A surface that mixes hydrocarbon with charge poses a double problem: a binder must cover the nonpolar side chains without leaving nearby polar groups stripped of water and unpaired. The site considered here, on a RAMA domain-containing protein from Chitinophagaceae, is of this kind. Leucine, isoleucine and phenylalanine lie among acids, amides and a lysine, spread over helices, strands and loops.

The target sequence is: MSLSANTLKKTSITLKMLIDVGLLHAGQEIFCENPSIKGVINLDGSITVNVDGKDCHFEYLSGAARHIEKRSLNGWLYWHTSIEGEKFCIGSFRDQYLLNEKKPL

The starting binder, a 118-residue nanobody, is: QVQLVETGGGLVQAGGSLRLSCATSGFTIRFSTAGWYRQAPGKERELVASIYIGGNTKYADSVKGRFTISRDNAKNTISLEMNSLKPDDTAVYYCNIKSLREDEGDNWGQGTQVTVSS

Predicted structure:
Amino acid sequence: MSLSANTLKKTSITLKMLIDVGLLHAGQEIFCENPSIKGVINLDGSITVNVDGKDCHFEYLSGAARHIEKRSLNGWLYWHTSIEGEKFCIGSFRDQYLLNEKKPL
Amino acid sequence: QVQLVETGGGLVQAGGSLRLSCATSGFTIRFSTAGWYRQAPGKERELVASIYIGGNTKYADSVKGRFTISRDNAKNTISLEMNSLKPDDTAVYYCNIKSLREDEGDNWGQGTQVTVSS
């Protein structure tokens, strides 16, 4: 579904949308720290994380985070990726999407 | 100091070509989505082309197949190659950089005039 830039909200933005515009890509490695867990973003926007040597599949970032932390939390802030040694939360990419899809003033 | 400087504008005959360049300093564009926008007199500023961090591009329908955006992260430059120019492309063209780094934000150049005569 395509929304106008004036009505676009953060909560309507999915990982699939970010992949479609090339902000992230299928196979994008993600991670959290304390505990140190790694995963990847799948082509359909779902998540695969490796927990204790086992691949676990989740529809959303927050579901994956909840599985690890055993409480509700914001998956967009919990998960990170690294580009050339610099760490960014996945939410930063969603913020760029929002900014770039807004109608300029 | 963060600065964005557009160059390459000018007067050109319809059917001609121009190459715009945006030189950035004070930060790296490596972590940024970049774009070219334009504004003609009496019209709203509009997206012409953007290039995301991963290299995927987006173009306005009116310029698809004629314009190409590119980036050179090592030189901190963004370019817009404009071919088959039409009088309707006449506008001030602005460079825009949107950084993943929270403190660098959203930055705009001062613009460069492109005038396409028939």

Numbering runs sequentially along each chain and follows no antibody scheme. All structures and outcomes described here are model predictions, and none has been checked by experiment. Each trial makes one or more replacements in the current lead, initially the starting nanobody, and is judged against it.

The first trial, Lys98→Val, alters a CDR3 residue that packs against the target's Leu99 and Asn100 and makes a backbone hydrogen bond to its Gln96. The replacement is computed to be neutral, and the lead stays as it is. Valine keeps the hydrogen bond and packs on Gln96 and Leu99, which suggests that the lysine's charge contributes little here.

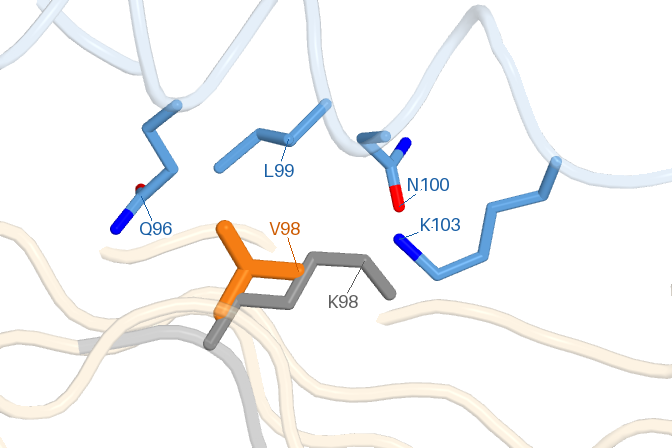
Lys98→Val, with the old side chain in gray, the new one in orange, and the target's Gln96, Leu99, Asn100 and Lys103 in blue. Throughout, dashed lines are the polar contacts of just the one model drawn; the text follows the consensus of the predictions, so the two can differ.

Arg30→Gly/Ile53→Val changes a CDR1 arginine that forms a salt bridge with target Glu84 and a CDR2 isoleucine that rests on target Leu23. The variant is predicted to bind far worse, and it cannot be placed on the target with confidence. Losing an ion pair, loosening the backbone or shortening a nonpolar contact could each be responsible.

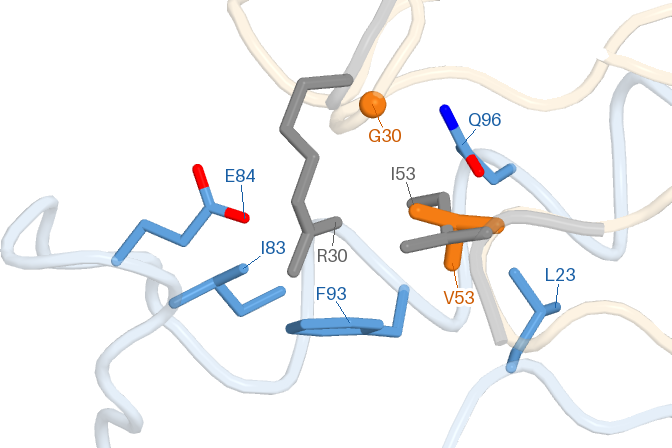
Arg30→Gly/Ile53→Val, with target Leu23, Ile83, Glu84 and Phe93.

In CDR3, Ser99→Thr/Leu100→Ile involves a serine that only grazes target Gln96 and a leucine set against the target's Phe88, Ser92, Phe93 and Gln96. The pair is computed to be strongly unfavorable, and no reliable complex emerges. Both new residues branch next to the backbone, which may distort the loop or spoil its fit against the aromatic rings.

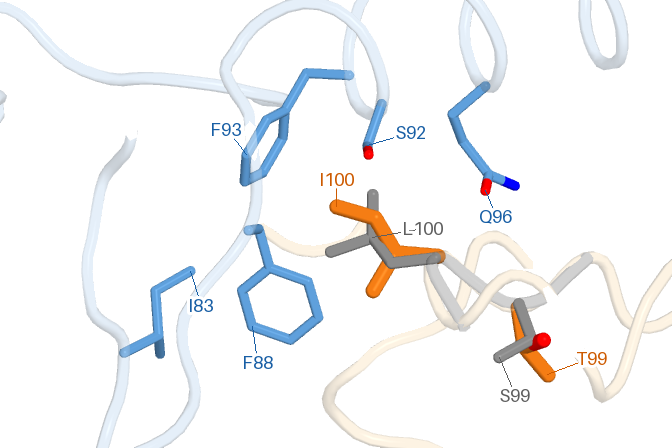
Ser99→Thr/Leu100→Ile, with target Phe88, Ser92, Phe93 and Gln96.

Asn56→Asp acts on a CDR2 residue lying against the target's Val21 and Gly22. This design is predicted to bind worse. Aspartate preserves the packing and even adds a hydrogen bond to the Gly22 backbone, so the contacts do not explain the result. One possibility is the cost of bringing a carboxylate near target Asp20.

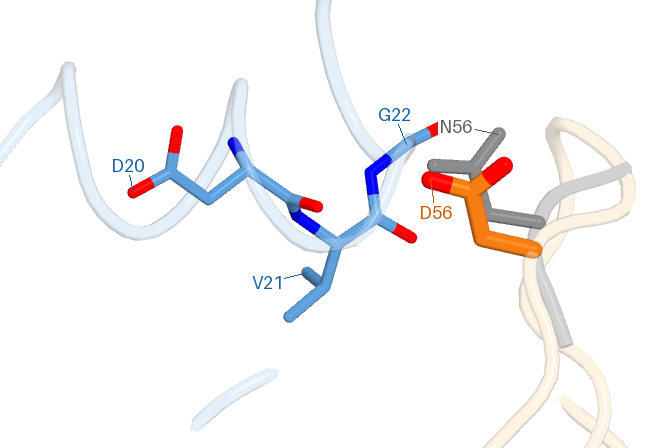
Asn56→Asp, with target Asp20, Val21 and Gly22.

Tyr52→Ser concerns a CDR2 residue that packs on the target's Val21, Leu23 and Asn100 while hydrogen-bonding to its Asn100 and Glu101. The replacement is computed to be highly unfavorable, leaving the binding orientation uncertain. Serine retains a hydroxyl, but presumably can neither cover the nonpolar residues nor reach the polar ones.

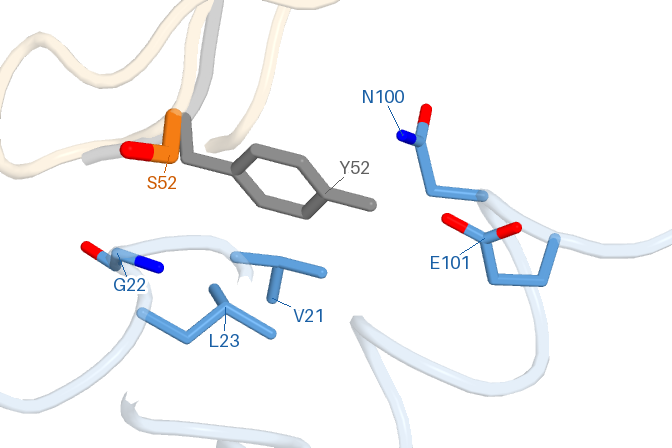
Tyr52→Ser, laid onto the pose of the current lead, with target Val21, Leu23, Asn100 and Glu101.

The trial Phe31→His/Lys58→Arg exchanges a CDR1 ring that contacts target Ile83, Glu86 and Phe88, and a CDR2 lysine paired with target Glu101. The resulting nanobody is predicted to bind worse. Arginine maintains the salt bridge, whereas histidine keeps Glu86 and Phe88 but loses Ile83. The more polar ring is the likelier cause, although the two effects are not separated.

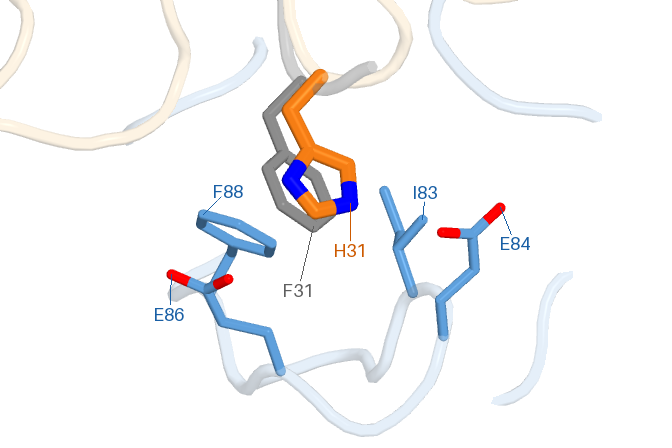
Phe31→His, with target Ile83, Glu84, Glu86 and Phe88.

Lys98→Leu/Glu102→Arg returns to the lysine beside target Gln96, Leu99 and Asn100, and also changes a CDR3 glutamate with no steady target contact. The combination is computed to be favorable and becomes the current lead. Leucine keeps the backbone hydrogen bond and packs on Gln96 and Leu99, while the arginine finds no lasting partner. Target Lys103 gives up its salt bridge with binder Glu44 and instead pairs with binder Asp106, hydrogen-bonds to binder Asn96 and packs on binder Tyr37. This rearrangement may underlie the gain, as may the removal of negative charge near an acidic site, but neither replacement can be credited alone.

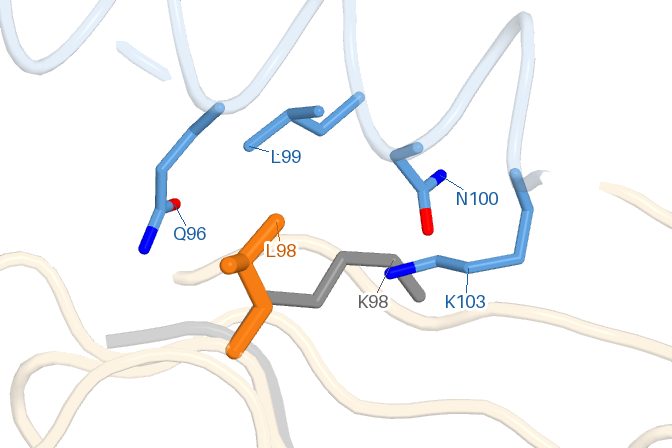
Lys98→Leu, with target Gln96, Leu99, Asn100 and Lys103.

Ile53→Arg/Leu98→Val alters the isoleucine on target Leu23 and the leucine on target Gln96 and Leu99. The variant is predicted to bind better, so both replacements are carried forward. Valine reproduces the leucine's contacts, Arg53 hydrogen-bonds to the Leu23 backbone, and binder Phe31 gains a backbone hydrogen bond to Gln96. The new bonds may outweigh the loss of contacts from binder Tyr52 to target Asn100 and from binder Gly54 to target Gly22, though each replacement's share is unknown.

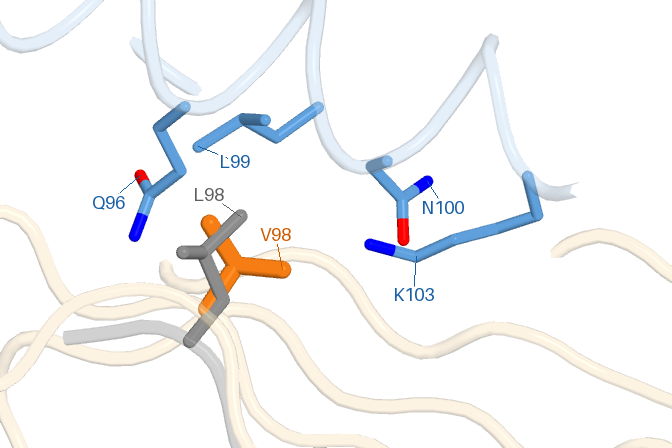
Leu98→Val, with target Gln96, Leu99, Asn100 and Lys103.

With Arg53→Ser/Ser99→Tyr, the residues changed are the arginine bonded to the backbone of target Leu23 and the serine at the edge of target Gln96. The pair is computed to be markedly unfavorable. Ser53 only brushes the target's Gly22 and Leu23, and Tyr99 makes hardly more contact than the serine did. Lost reach at one position and unproductive bulk at the other may both contribute.

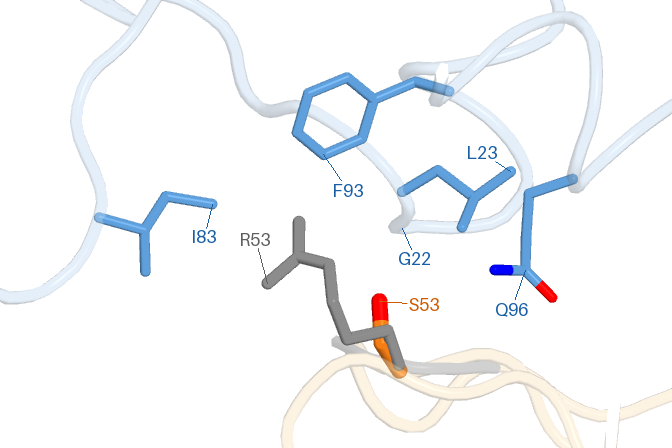
Arg53→Ser, with target Gly22, Leu23, Ile83 and Phe93.

Phe31→Ser addresses the ring on target Ile83, Glu86 and Phe88, whose backbone now also bonds to target Gln96. The design is predicted to bind worse. The backbone bond survives, but all of the ring's packing disappears. Together with the histidine variant, this suggests that the patch prefers a large nonpolar cover.

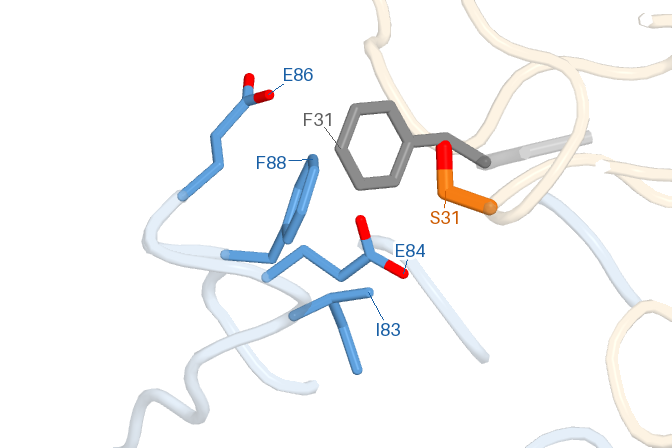
Phe31→Ser, with target Ile83, Glu86 and Phe88.

Arg53→Ile/Arg102→Pro replaces two arginines, one bonded to target Leu23 and the other without a steady partner. The change is computed to be unfavorable. Isoleucine packs on Leu23 without the hydrogen bond, and proline likewise stays free of lasting contact with the target. The cost could arise from the lost bond, the reduced positive charge or proline's constraint on CDR3.

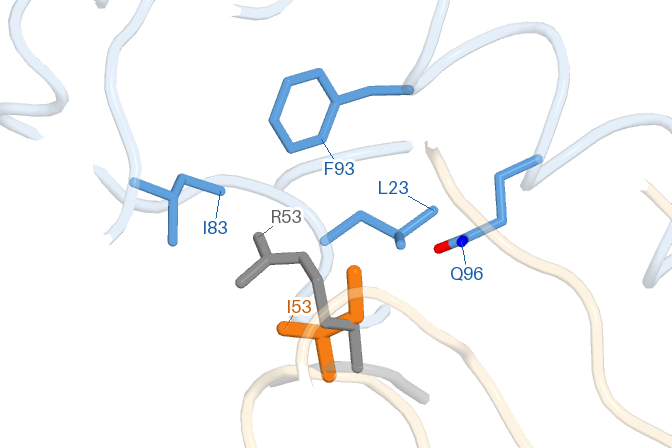
Arg53→Ile, with target Leu23, Ile83, Phe93 and Gln96.

In Arg53→His/Asn56→Thr, the arginine at target Leu23 changes together with an asparagine that packs on target Val21 and bonds to its backbone. This variant is predicted to bind much worse. Threonine retains both interactions, while histidine makes only glancing contact with the target's Leu23, Ile83 and Gln96. The contacts point toward a poorly fitting ring, without clearing the threonine.

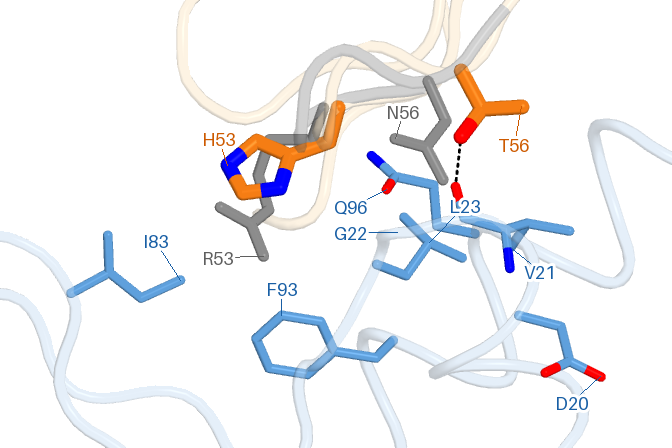
Arg53→His/Asn56→Thr, with target Val21, Leu23, Ile83 and Gln96.

Arg101→Gly acts on a CDR3 residue that forms a salt bridge with target Glu86 and lies against target Phe88. The replacement is computed to be strongly unfavorable. Glycine loses both interactions and merely skims target Ser92. Arginine probably suits this spot because it serves an acid and a neighboring aromatic ring at once, and glycine may also loosen the loop.

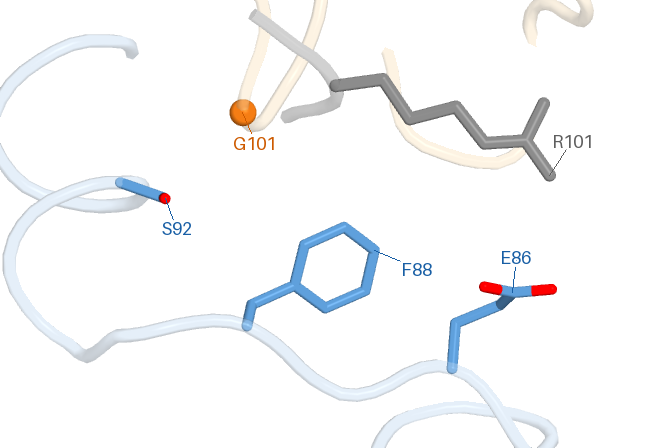
Arg101→Gly, with target Glu86, Phe88 and Ser92.

Gly54→Leu changes a CDR2 residue that is scarcely in contact with target Gly22. The nanobody is predicted to bind better and takes over as the current lead. Leucine packs along the target loop at Gly22, Leu23, Leu24 and His25, and a hydrogen bond between the two backbones forms again at Gly22. Binder Tyr52 also regains its bond to target Asn100, although binder Ser50 and Asn56 each lose a hydrogen bond. The gain most likely comes from covering loop surface that glycine leaves open.

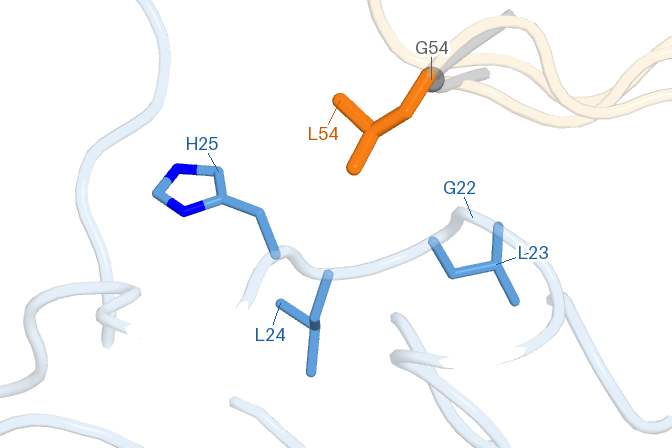
Gly54→Leu, with target Gly22, Leu23, Leu24 and His25.

Arg53→Met tests an arginine that now packs on target Leu23 and Phe93 as well as bonding to the Leu23 backbone. The variant is predicted to bind about as well, and the lead keeps arginine. Methionine preserves both packing contacts without the hydrogen bond, implying that neither the bond nor the charge is essential in this setting.

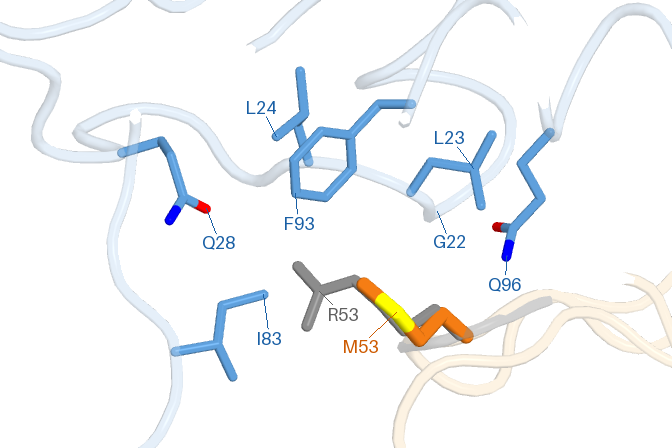
Arg53→Met, with target Leu23, Ile83, Phe93 and Gln96.

Ser32→Thr/Arg53→Asn combines a change in CDR1, where the serine lightly touches target Gln96, with another at the arginine spanning target Leu23 and Phe93. Together they are computed to be unfavorable. Threonine remains peripheral, and asparagine packs on Leu23 and bonds to Gln96 but no longer reaches Phe93. Binder Thr33 loses its own bond to Gln96, and binder Phe31 its contact with target Glu86, so the cost may lie in either loop.

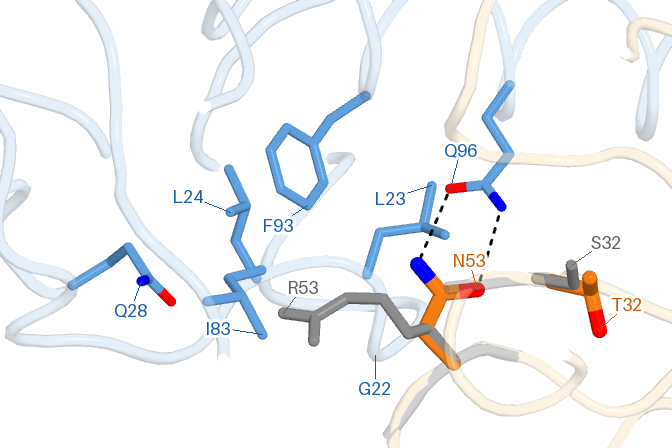
Ser32→Thr/Arg53→Asn, with target Leu23, Phe93 and Gln96.

Arg53→Lys/Gly105→Ala varies the same arginine on target Leu23 and Phe93, along with a CDR3 glycine that has no steady target contact. The design is predicted to bind far worse. Lysine keeps the packing and loses the hydrogen bond, just as methionine does, and alanine gains no partner, so the contacts do not account for the drop. A partly buried ammonium group or a loop shape that requires glycine could do so.

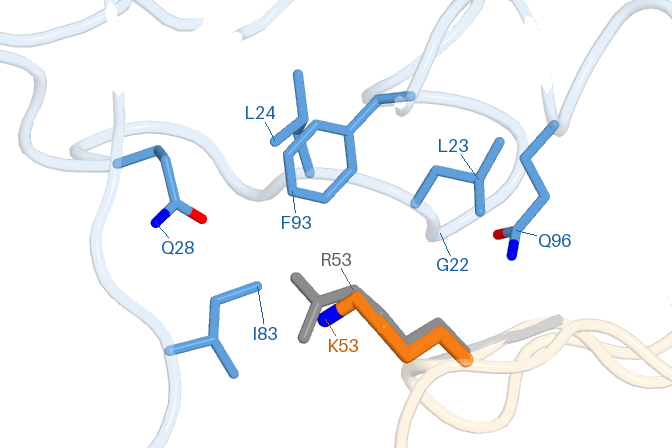
Arg53→Lys, with target Leu23, Ile83, Phe93 and Gln96.

Asn96→Thr alters the CDR3 residue that packs on target Lys103 and hydrogen-bonds to it. This replacement is computed to be unfavorable. Threonine contacts target Leu99 instead, and the nanobody shifts on the target, losing contacts between its Phe31 and target Glu86 and from its Thr33 and Tyr52 to target Asn100. The asparagine's hold on Lys103 thus appears to help position the whole binder.

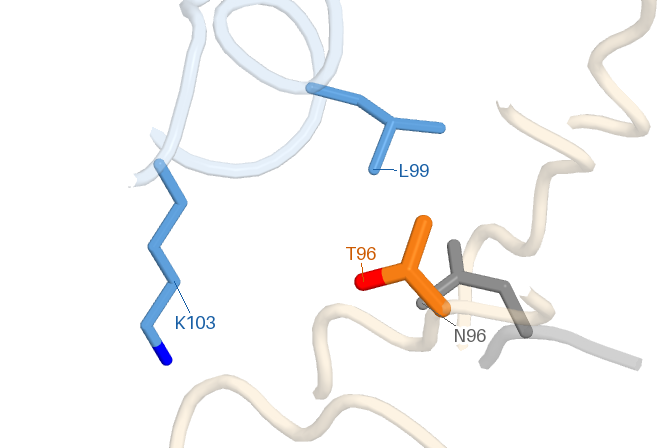
Asn96→Thr, with target Leu99 and Lys103.

The best design overall is the lead established by Gly54→Leu, which differs from the start by Ile53→Arg/Gly54→Leu/Lys98→Val/Glu102→Arg. It is predicted to bind far better than the starting nanobody, and its interface is modelled with confidence.

Its sequence is: QVQLVETGGGLVQAGGSLRLSCATSGFTIRFSTAGWYRQAPGKERELVASIYRLGNTKYADSVKGRFTISRDNAKNTISLEMNSLKPDDTAVYYCNIVSLRRDEGDNWGQGTQVTVSS

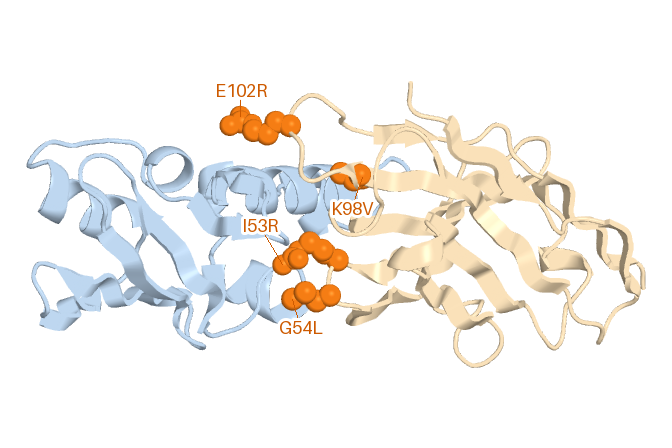
The whole final complex, with the target in pale blue, the binder in pale orange and the side chains that differ from the start as orange spheres.

For this target, the predictions favor nonpolar cover bordered by well-placed polar partners. Binder position 31 calls for a hydrophobic ring over target Ile83 and Phe88, and position 52 for a tyrosine that joins packing on target Val21 and Leu23 to hydrogen bonds with target Asn100 and Glu101. Leucine at 54 covers the target loop from Gly22 to His25, and arginine or methionine at 53 reaches target Leu23 and Phe93. Valine suffices at binder position 98. Binder Leu100, against target Phe88 and Phe93, is best retained, although it is only ever changed alongside its neighbor.

Among the polar contacts, the predictions most clearly favor binder Arg101 at target Glu86 and binder Asn96 at target Lys103. The binder's Arg30, Lys58 and Asp106 supply further salt bridges, to target Glu84, Glu101 and Lys103 respectively, whose individual worth is not isolated. The predictions argue against small side chains at binder positions 31, 52 and 101, aspartate at 56 and threonine at 96. More tentatively, since the evidence comes from paired replacements, they also discourage short side chains or lysine at 53 and changes to the binder's Ser99 or Gly105, which may shape CDR3 while making little contact themselves.